# Reading a nanobody interface one side chain at a time

The target is an AsnC/Lrp ligand binding domain-containing transcription regulator from Pseudomonadota.

Target sequence: MQTIFVMVKCQLGKAYDVAAAAVDKLDHVSEVYSISGQHDLMMKCTLDDDMDIGHFVTSELQLIDGITDTFTLITFNAFT

Starting nanobody, numbered sequentially rather than by an antibody scheme: QVQLVESGGGLVQPGGSLRLSCAASGFTISDAHLTWVRQAPGKGPEWIADINVNGKIYRDDSTKGRFTISRDNAKNTLYLQMTSLKPEDTALYYCTAEDIGGKERGEKYDYRGPGTQVTVSS

Modelled complex:
């Protein structure tokens, strides 16, 4: 399993709808946090090791209605 | 400064063909994950195909025999070749760019063009 974090910027008034849709529709989204700053949400995504991260983000995550921008943080398994 | 501009849409008869272009500026398209998406009126966005930085292509099963994604790095342009067009292909077609592996200086990677309209009608 590989873990990524996606910072998500939403259309005004859409952050809760986006968070709900992500949790409901996307099995790979394990946690969603409301954050401060330039983005509205941070999504923790747990992907299978053979999954293409870019493909997941573009073909699934970015298609949630209300998202205007995403920024993906790739993690490295430095502790195993 | 990053910009994606689609062109090549228009009115076409069923069975016809179109080639859509997505011209990129402000970044090198071979460094990005590139995607075609369409959205028909009153519907949510529908992913069509993408090509990753390594050149691997993913395509939606419903259109993969008719639609072909490609890129021309010399022209910094992404293409969607569409054939055997059907009325249900009528939609706004737009491209997106994302650079998942690029982490330099906090640059944003997720860009979307304004789209080009494709209308398939007899």
């Amino acid at each position: 399993m590989q873990t990524i974090f996606v910072m998500v910027k939403c259309q005004l008034g859409k952050a809760y709808d986006v968070a709900a849709a992500a949790v409901d529709k996307l099995d790979h989204v394990s946690e969603v946090y409301s954050i401060s700053g330039q983005h509205d949400l941070m999504m923790k995504c747990t992907l299978d090791d053979d999954m293409d991260i870019g493909h997941f983000v573009t073909s699934e995550l970015q298609l949630i209605d209300g998202i205007t921008d995403t920024f993906t943080l790739i993690t490295f398994n430095a502790f195993t | 400064q990053v910009q994606l501009v689609e062109s090549g849409g228009g009115l076409v008869q069923p069975g016809g063909s179109l080639r859509l272009s997505c011209a990129a500026s402000g970044f090198t398209i071979s460094d990005a994950h590139l995607t075609w998406v369409r959205q028909a009126p009153g519907k949510g966005p529908e992913w069509i195909a993408d090509i990753n930085v390594n050149g691997k292509i993913y395509r939606d099963d419903s259109t993969k025999g008719r639609f072909t994604i490609s890129r021309d790095n010399a022209k910094n342009t992404l293409y969607l070749q569409m054939t055997s067009l059907k009325p249900e292909d009528t939609a706004l077609y737009y491209c997106t760019a994302e650079d998942i592996g690029g982490k330099e200086r906090g640059e944003k990677y997720d860009y979307r063009g304004p789209g080009t309209q494709v209308t398939v009608s007899s």

All structures and effects here come from a prediction model rather than from measurement, and real binding may differ.

## CDR3 and the target's strand

What does I100→F do in the binder's CDR3 loop, where the isoleucine has no consistent contact with the target?

Prediction: Binding is essentially unchanged, so the starting sequence remains the working design. The phenylalanine reaches target I74, but this hydrophobic contact brings no evident gain.

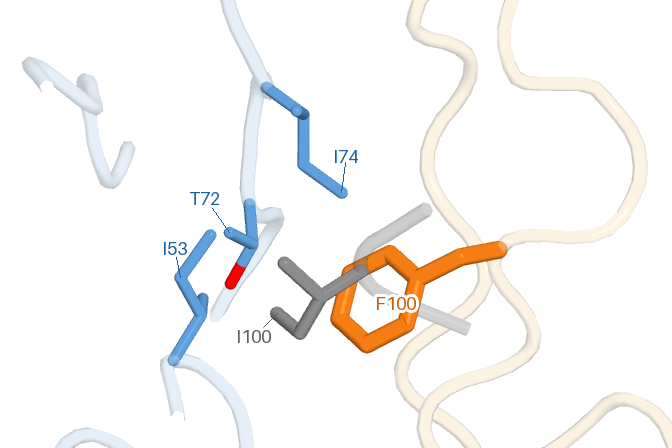
I100→F near target I53, T72 and I74, with the old side chain gray, the new one orange and target residues blue. Each close-up shows one of several predicted models, with close polar atoms joined by dashes; the description keeps to bonds found in a majority of the models.

What about K108→L, replacing a CDR3 lysine that only grazes target F71?

Prediction: The variant is expected to be a much stronger binder and becomes the working design. L108 rests against target T72 and I74, and its backbone hydrogen-bonds to that of T72. Leucine probably suits this surface better than a charged lysine, helping the loop pair with the target's strand. Elsewhere, binder E98 loses its packing against target V57 and T58.

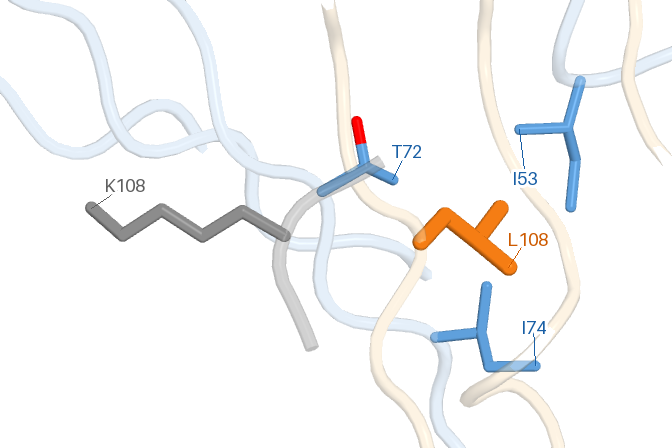
K108→L beside target I53, T72 and I74, with the old binder overlaid on the new pose.

Next door, binder E107 lies against target F71. How does E107→I fare?

Prediction: The effect is strongly negative. I107 meets target L73 instead, and binder Y109 also loses contact with F71. Swapping a flexible, charged side chain for a branched, nonpolar one may disturb how this stretch sits.

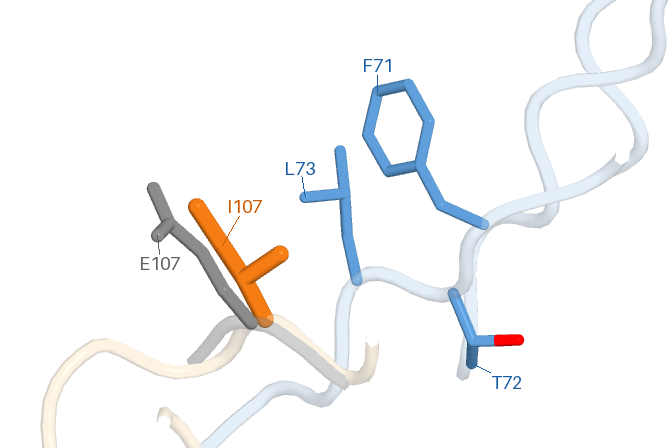
E107→I with target F71, T72 and L73.

Binder E98 now only skims target I53, G54, V57 and T72. What follows from E98→Y?

Prediction: This is expected to be a weaker binder. The tyrosine contacts target G54 and V57 and hydrogen-bonds to T70 and T72. Nearby, target T58 gains a hydrogen bond to binder D50 and loses the one to binder T35. Accommodating the large ring may cost more than its contacts repay.

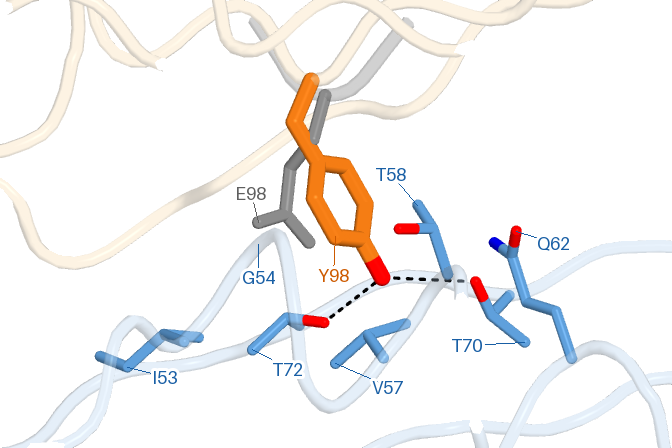
E98→Y among target residues including G54, V57, T70 and T72.

With L108 in place, binder I100 still has no lasting target contact. What does I100→F do in this setting?

Prediction: The change is predicted to improve binding and is carried forward. F100 only brushes target G54, while binder E98 regains contact with target V57. The ring may help indirectly by shaping the loop. The same change was neutral alongside K108, so its value depends on the surrounding sequence.

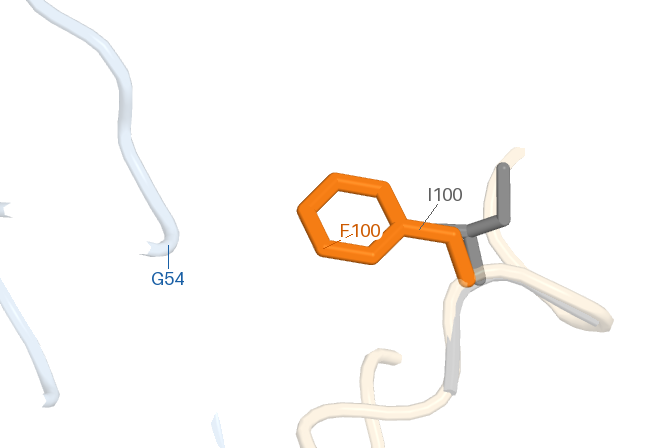
I100→F near target G54.

Binder G106 forms a backbone hydrogen bond with target I74. What happens with G106→H?

Prediction: Binding is expected to be far weaker. The backbone bond disappears, and the histidine finds no stable partner on the target. Glycine can adopt backbone angles that other residues disfavor, and the loop may need that freedom here.

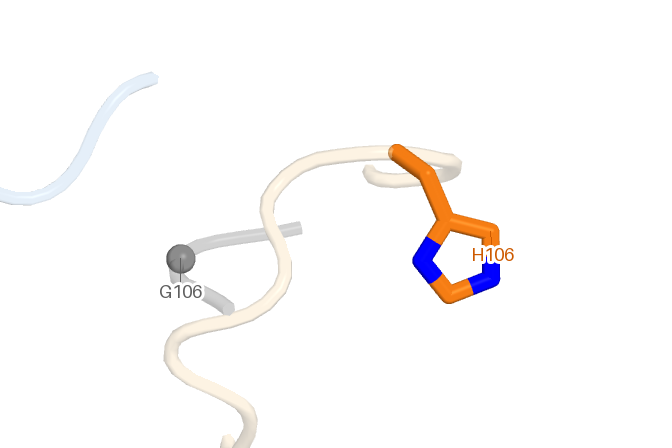
G106→H, with the old binder overlaid on the new pose.

How does E107→F compare, putting an aromatic ring where the binder's glutamate meets target F71?

Prediction: The effect is negative, and E107 stays. The phenylalanine also touches F71, so the contacts do not explain the loss. Glutamate's charge or its preference for water may matter.

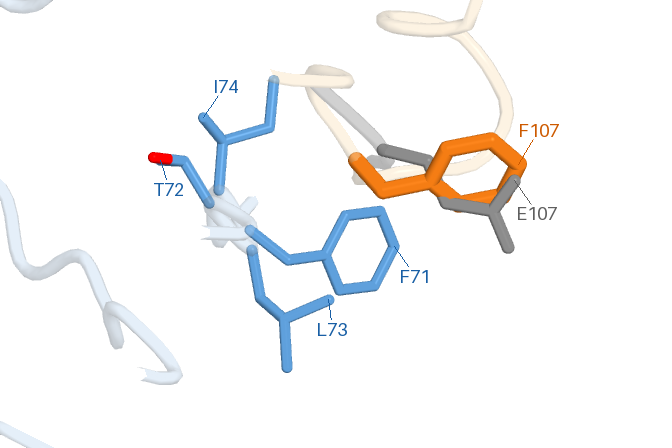
E107→F alongside target F71, T72, L73 and I74.

Binder E98 now contacts target V57 and hydrogen-bonds to T72. What is the effect of E98→L?

Prediction: Binding stays about level, and the change is not kept. Leucine holds the V57 contact but cannot form the side-chain bond to T72. Binder H33 and D50 gain hydrogen bonds to target T58, which may compensate.

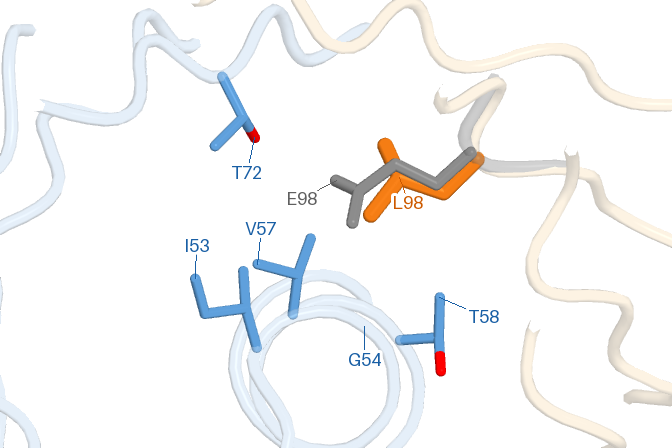
E98→L with target I53, G54, V57, T58 and T72.

## Around target F71, I74 and F76

Binder K103 makes only glancing contact with target I74 and F76. What does K103→A do?

Prediction: The effect is neutral, and the working design keeps K103. Alanine grazes the same residues, suggesting that the lysine's length and charge contribute little.

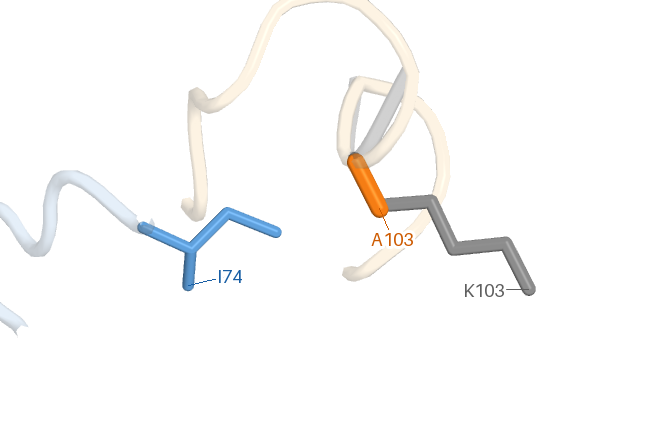
K103→A near target I74.

What about G106→D, at the binder glycine whose backbone pairs with target I74?

Prediction: The change is predicted to impair binding severely. Aspartate preserves the backbone bond, so loss of that bond cannot be the whole story at this position. Adding a side chain may strain or crowd the loop even when the pairing survives.

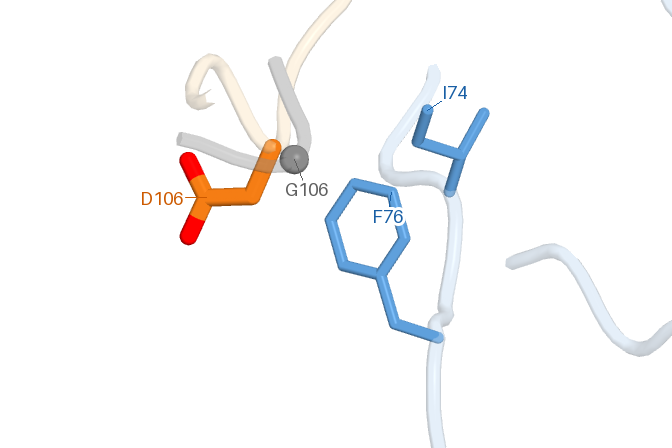
G106→D beside target I74 and F76.

K103→W puts a large aromatic ring in place of the binder lysine that skirts target I74 and F76. How does it fare?

Prediction: No clear change in binding is expected, and K103 stays. Tryptophan lies against target I53 and I74, and binder F100 settles against target G54. The added hydrophobic contact apparently offers little net benefit here.

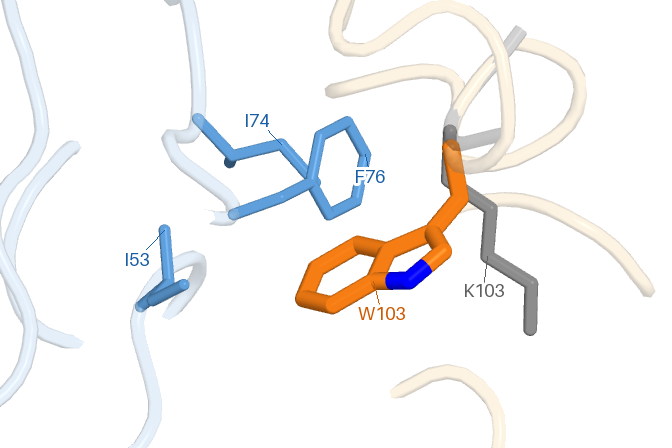
K103→W with target I53, I74 and F76.

Binder Y109 leans on target F71. What happens with Y109→P?

Prediction: This variant is expected to be a stronger binder and becomes the working design. Proline keeps the F71 contact, and no new partner accounts for the gain. Its ring restricts the backbone, which may hold neighboring L108 and D110 in a shape suited to the target's strand.

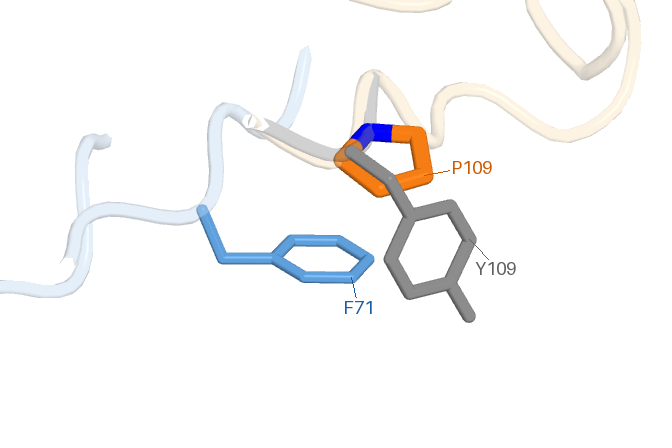
Y109→P against target F71.

Binder L108 touches target T72 and I74 and pairs with the T72 backbone. What does L108→K do now that F100 and P109 are present?

Prediction: The effect is strongly negative, so L108 stays. Lysine gives up those contacts and only brushes target F71, while binder G106 loses its backbone bond to I74. This supports the idea that the leucine anchors the surrounding stretch of CDR3.

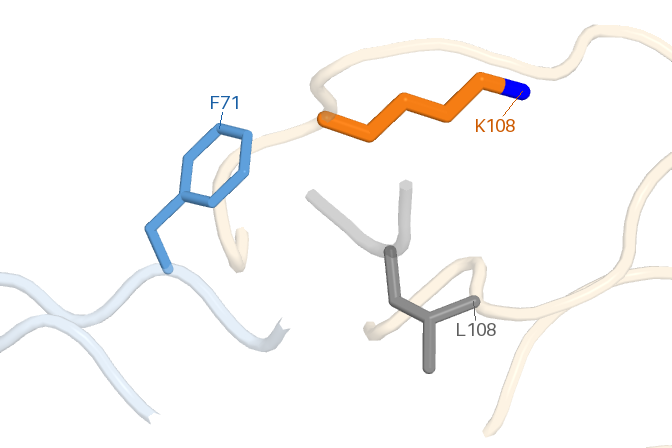
L108→K near target F71, with the old binder overlaid on the new pose.

## The target's helix and the neighboring strand

What follows from E98→I, where the binder's glutamate touches V57 in the target's helix and hydrogen-bonds to T72 in its strand?

Prediction: Binding is expected to be similar, and E98 is retained. Isoleucine contacts target G54, V57 and T58, and binder D50 replaces T35 as the hydrogen-bond partner of T58. Binder D110 gains a bond to target Q62 but sits near the like charge of target D69. Gains and losses plausibly cancel.

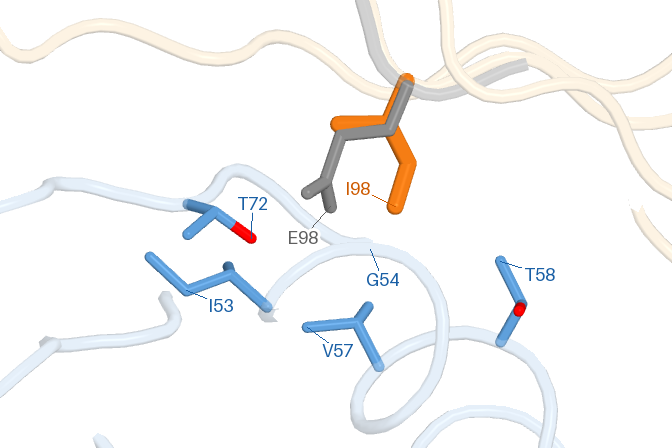
E98→I among target I53, G54, V57, T58 and T72.

In the current working design, K103 rests against target I74. What does K103→A do here?

Prediction: The effect is again neutral, and the change is left out. Alanine only skims target I74 and F76, so the lysine's closer contact seems dispensable.

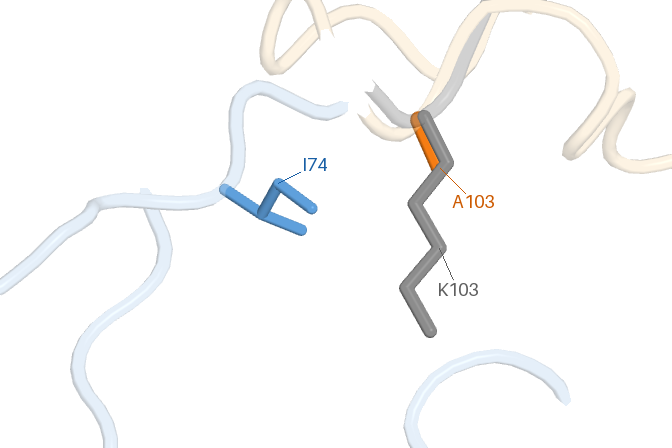
K103→A beside target I74.

In the binder's CDR1, H33 sits against G54 and H55 of the target's helix. How does H33→L fare?

Prediction: The variant is expected to be a far weaker binder. Leucine keeps those contacts and adds target T58, so the contacts alone give no explanation. Histidine's flat, polar ring may suit this spot better than a branched hydrocarbon.

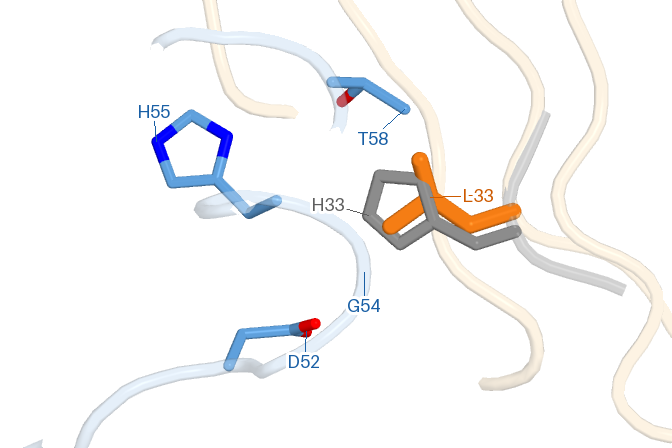
H33→L with target D52, G54, H55 and T58.

Binder F100 has just a light touch on target G54. What happens with F100→V?

Prediction: The change is predicted to impair binding greatly. Valine makes no consistent target contact, and binder E98 loses target V57. As with isoleucine earlier, a smaller, branched side chain may support the loop less well than the ring.

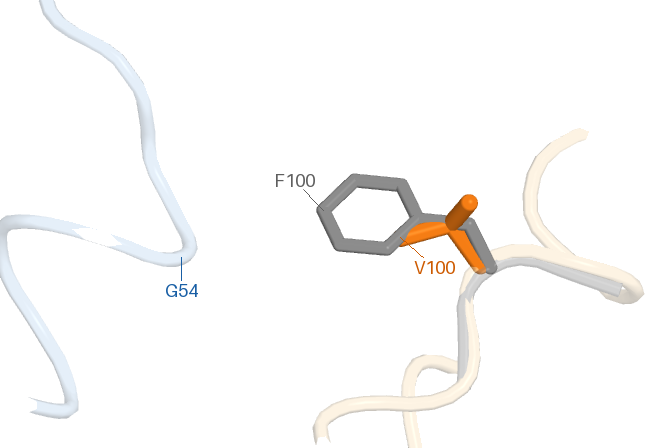
F100→V near target G54.

What does G106→L do, adding a hydrophobic side chain where the binder's backbone bonds to target I74?

Prediction: The effect is strongly negative. L106 has no lasting contact with the target, and the hydrogen bonds from binder L108 to target T72 and from binder T35 to target T58 are lost. Histidine, aspartate and leucine all fare badly here, which points to a need for glycine's small size or flexibility.

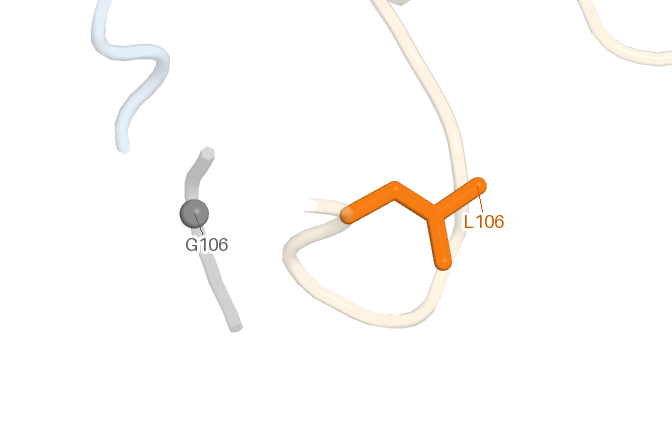
G106→L, with the old binder overlaid on the new pose.

How does E107→H compare, placing a polar ring where the binder's glutamate lies against target F71?

Prediction: Much weaker binding is expected, and E107 stays. Histidine still touches F71, leaving the drop unexplained by contacts. Every replacement tried here removes a negative charge and adds a ring or an early branch, so either charge or shape could be responsible.

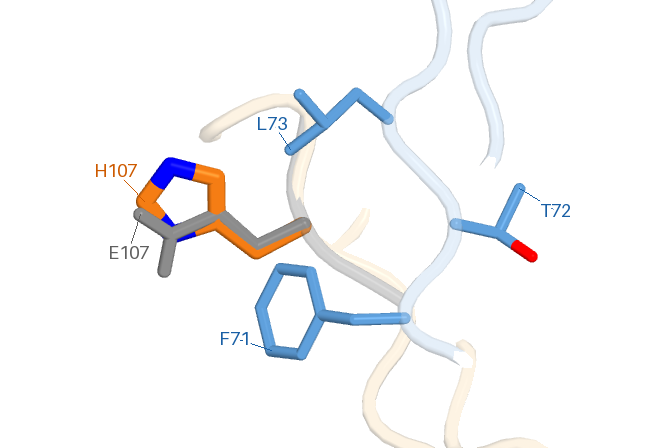
E107→H with target F71, T72 and L73.

## The whole interface

The best design in the series carries I100→F + K108→L + Y109→P. It is predicted to bind far better than the start, and its interface is modelled with confidence.

Final sequence: QVQLVESGGGLVQPGGSLRLSCAASGFTISDAHLTWVRQAPGKGPEWIADINVNGKIYRDDSTKGRFTISRDNAKNTLYLQMTSLKPEDTALYYCTAEDFGGKERGELPDYRGPGTQVTVSS

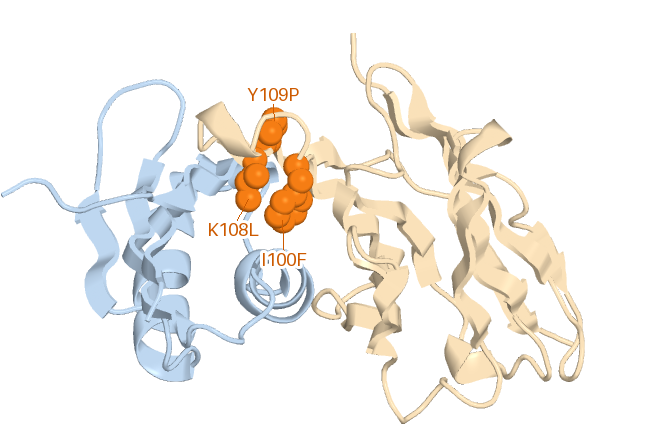
The final complex, with the target pale blue, the binder pale orange and the side chains from I100→F + K108→L + Y109→P as orange spheres.

The predictions favor a CDR3 that lies along the target's strand from T70 to I74. Leucine at binder position 108 is central, combining hydrophobic contact with backbone pairing. Around it, they favor glycine at 106 to pair with target I74, and glutamate at 107 and proline at 109 against target F71. Once L108 is present, phenylalanine is preferred at 100 despite little direct contact.

On the target's helix, histidine is favored over leucine at binder position 33. Binder T35, P45, W47, D50, N52 and Y58 contact the helix and adjoining target D52, and binder D110 hydrogen-bonds to target T70, but none of these is varied, so their preferences are untested. Binder position 103 tolerates small and large side chains, while 98 accepts glutamate, leucine or isoleucine.

The predictions argue against lysine at 108, replacing G106 or E107, tyrosine at 98 and valine at 100. Extra hydrophobic contact is not enough by itself: the favored side chains are those that appear to keep CDR3 seated along the target's strand.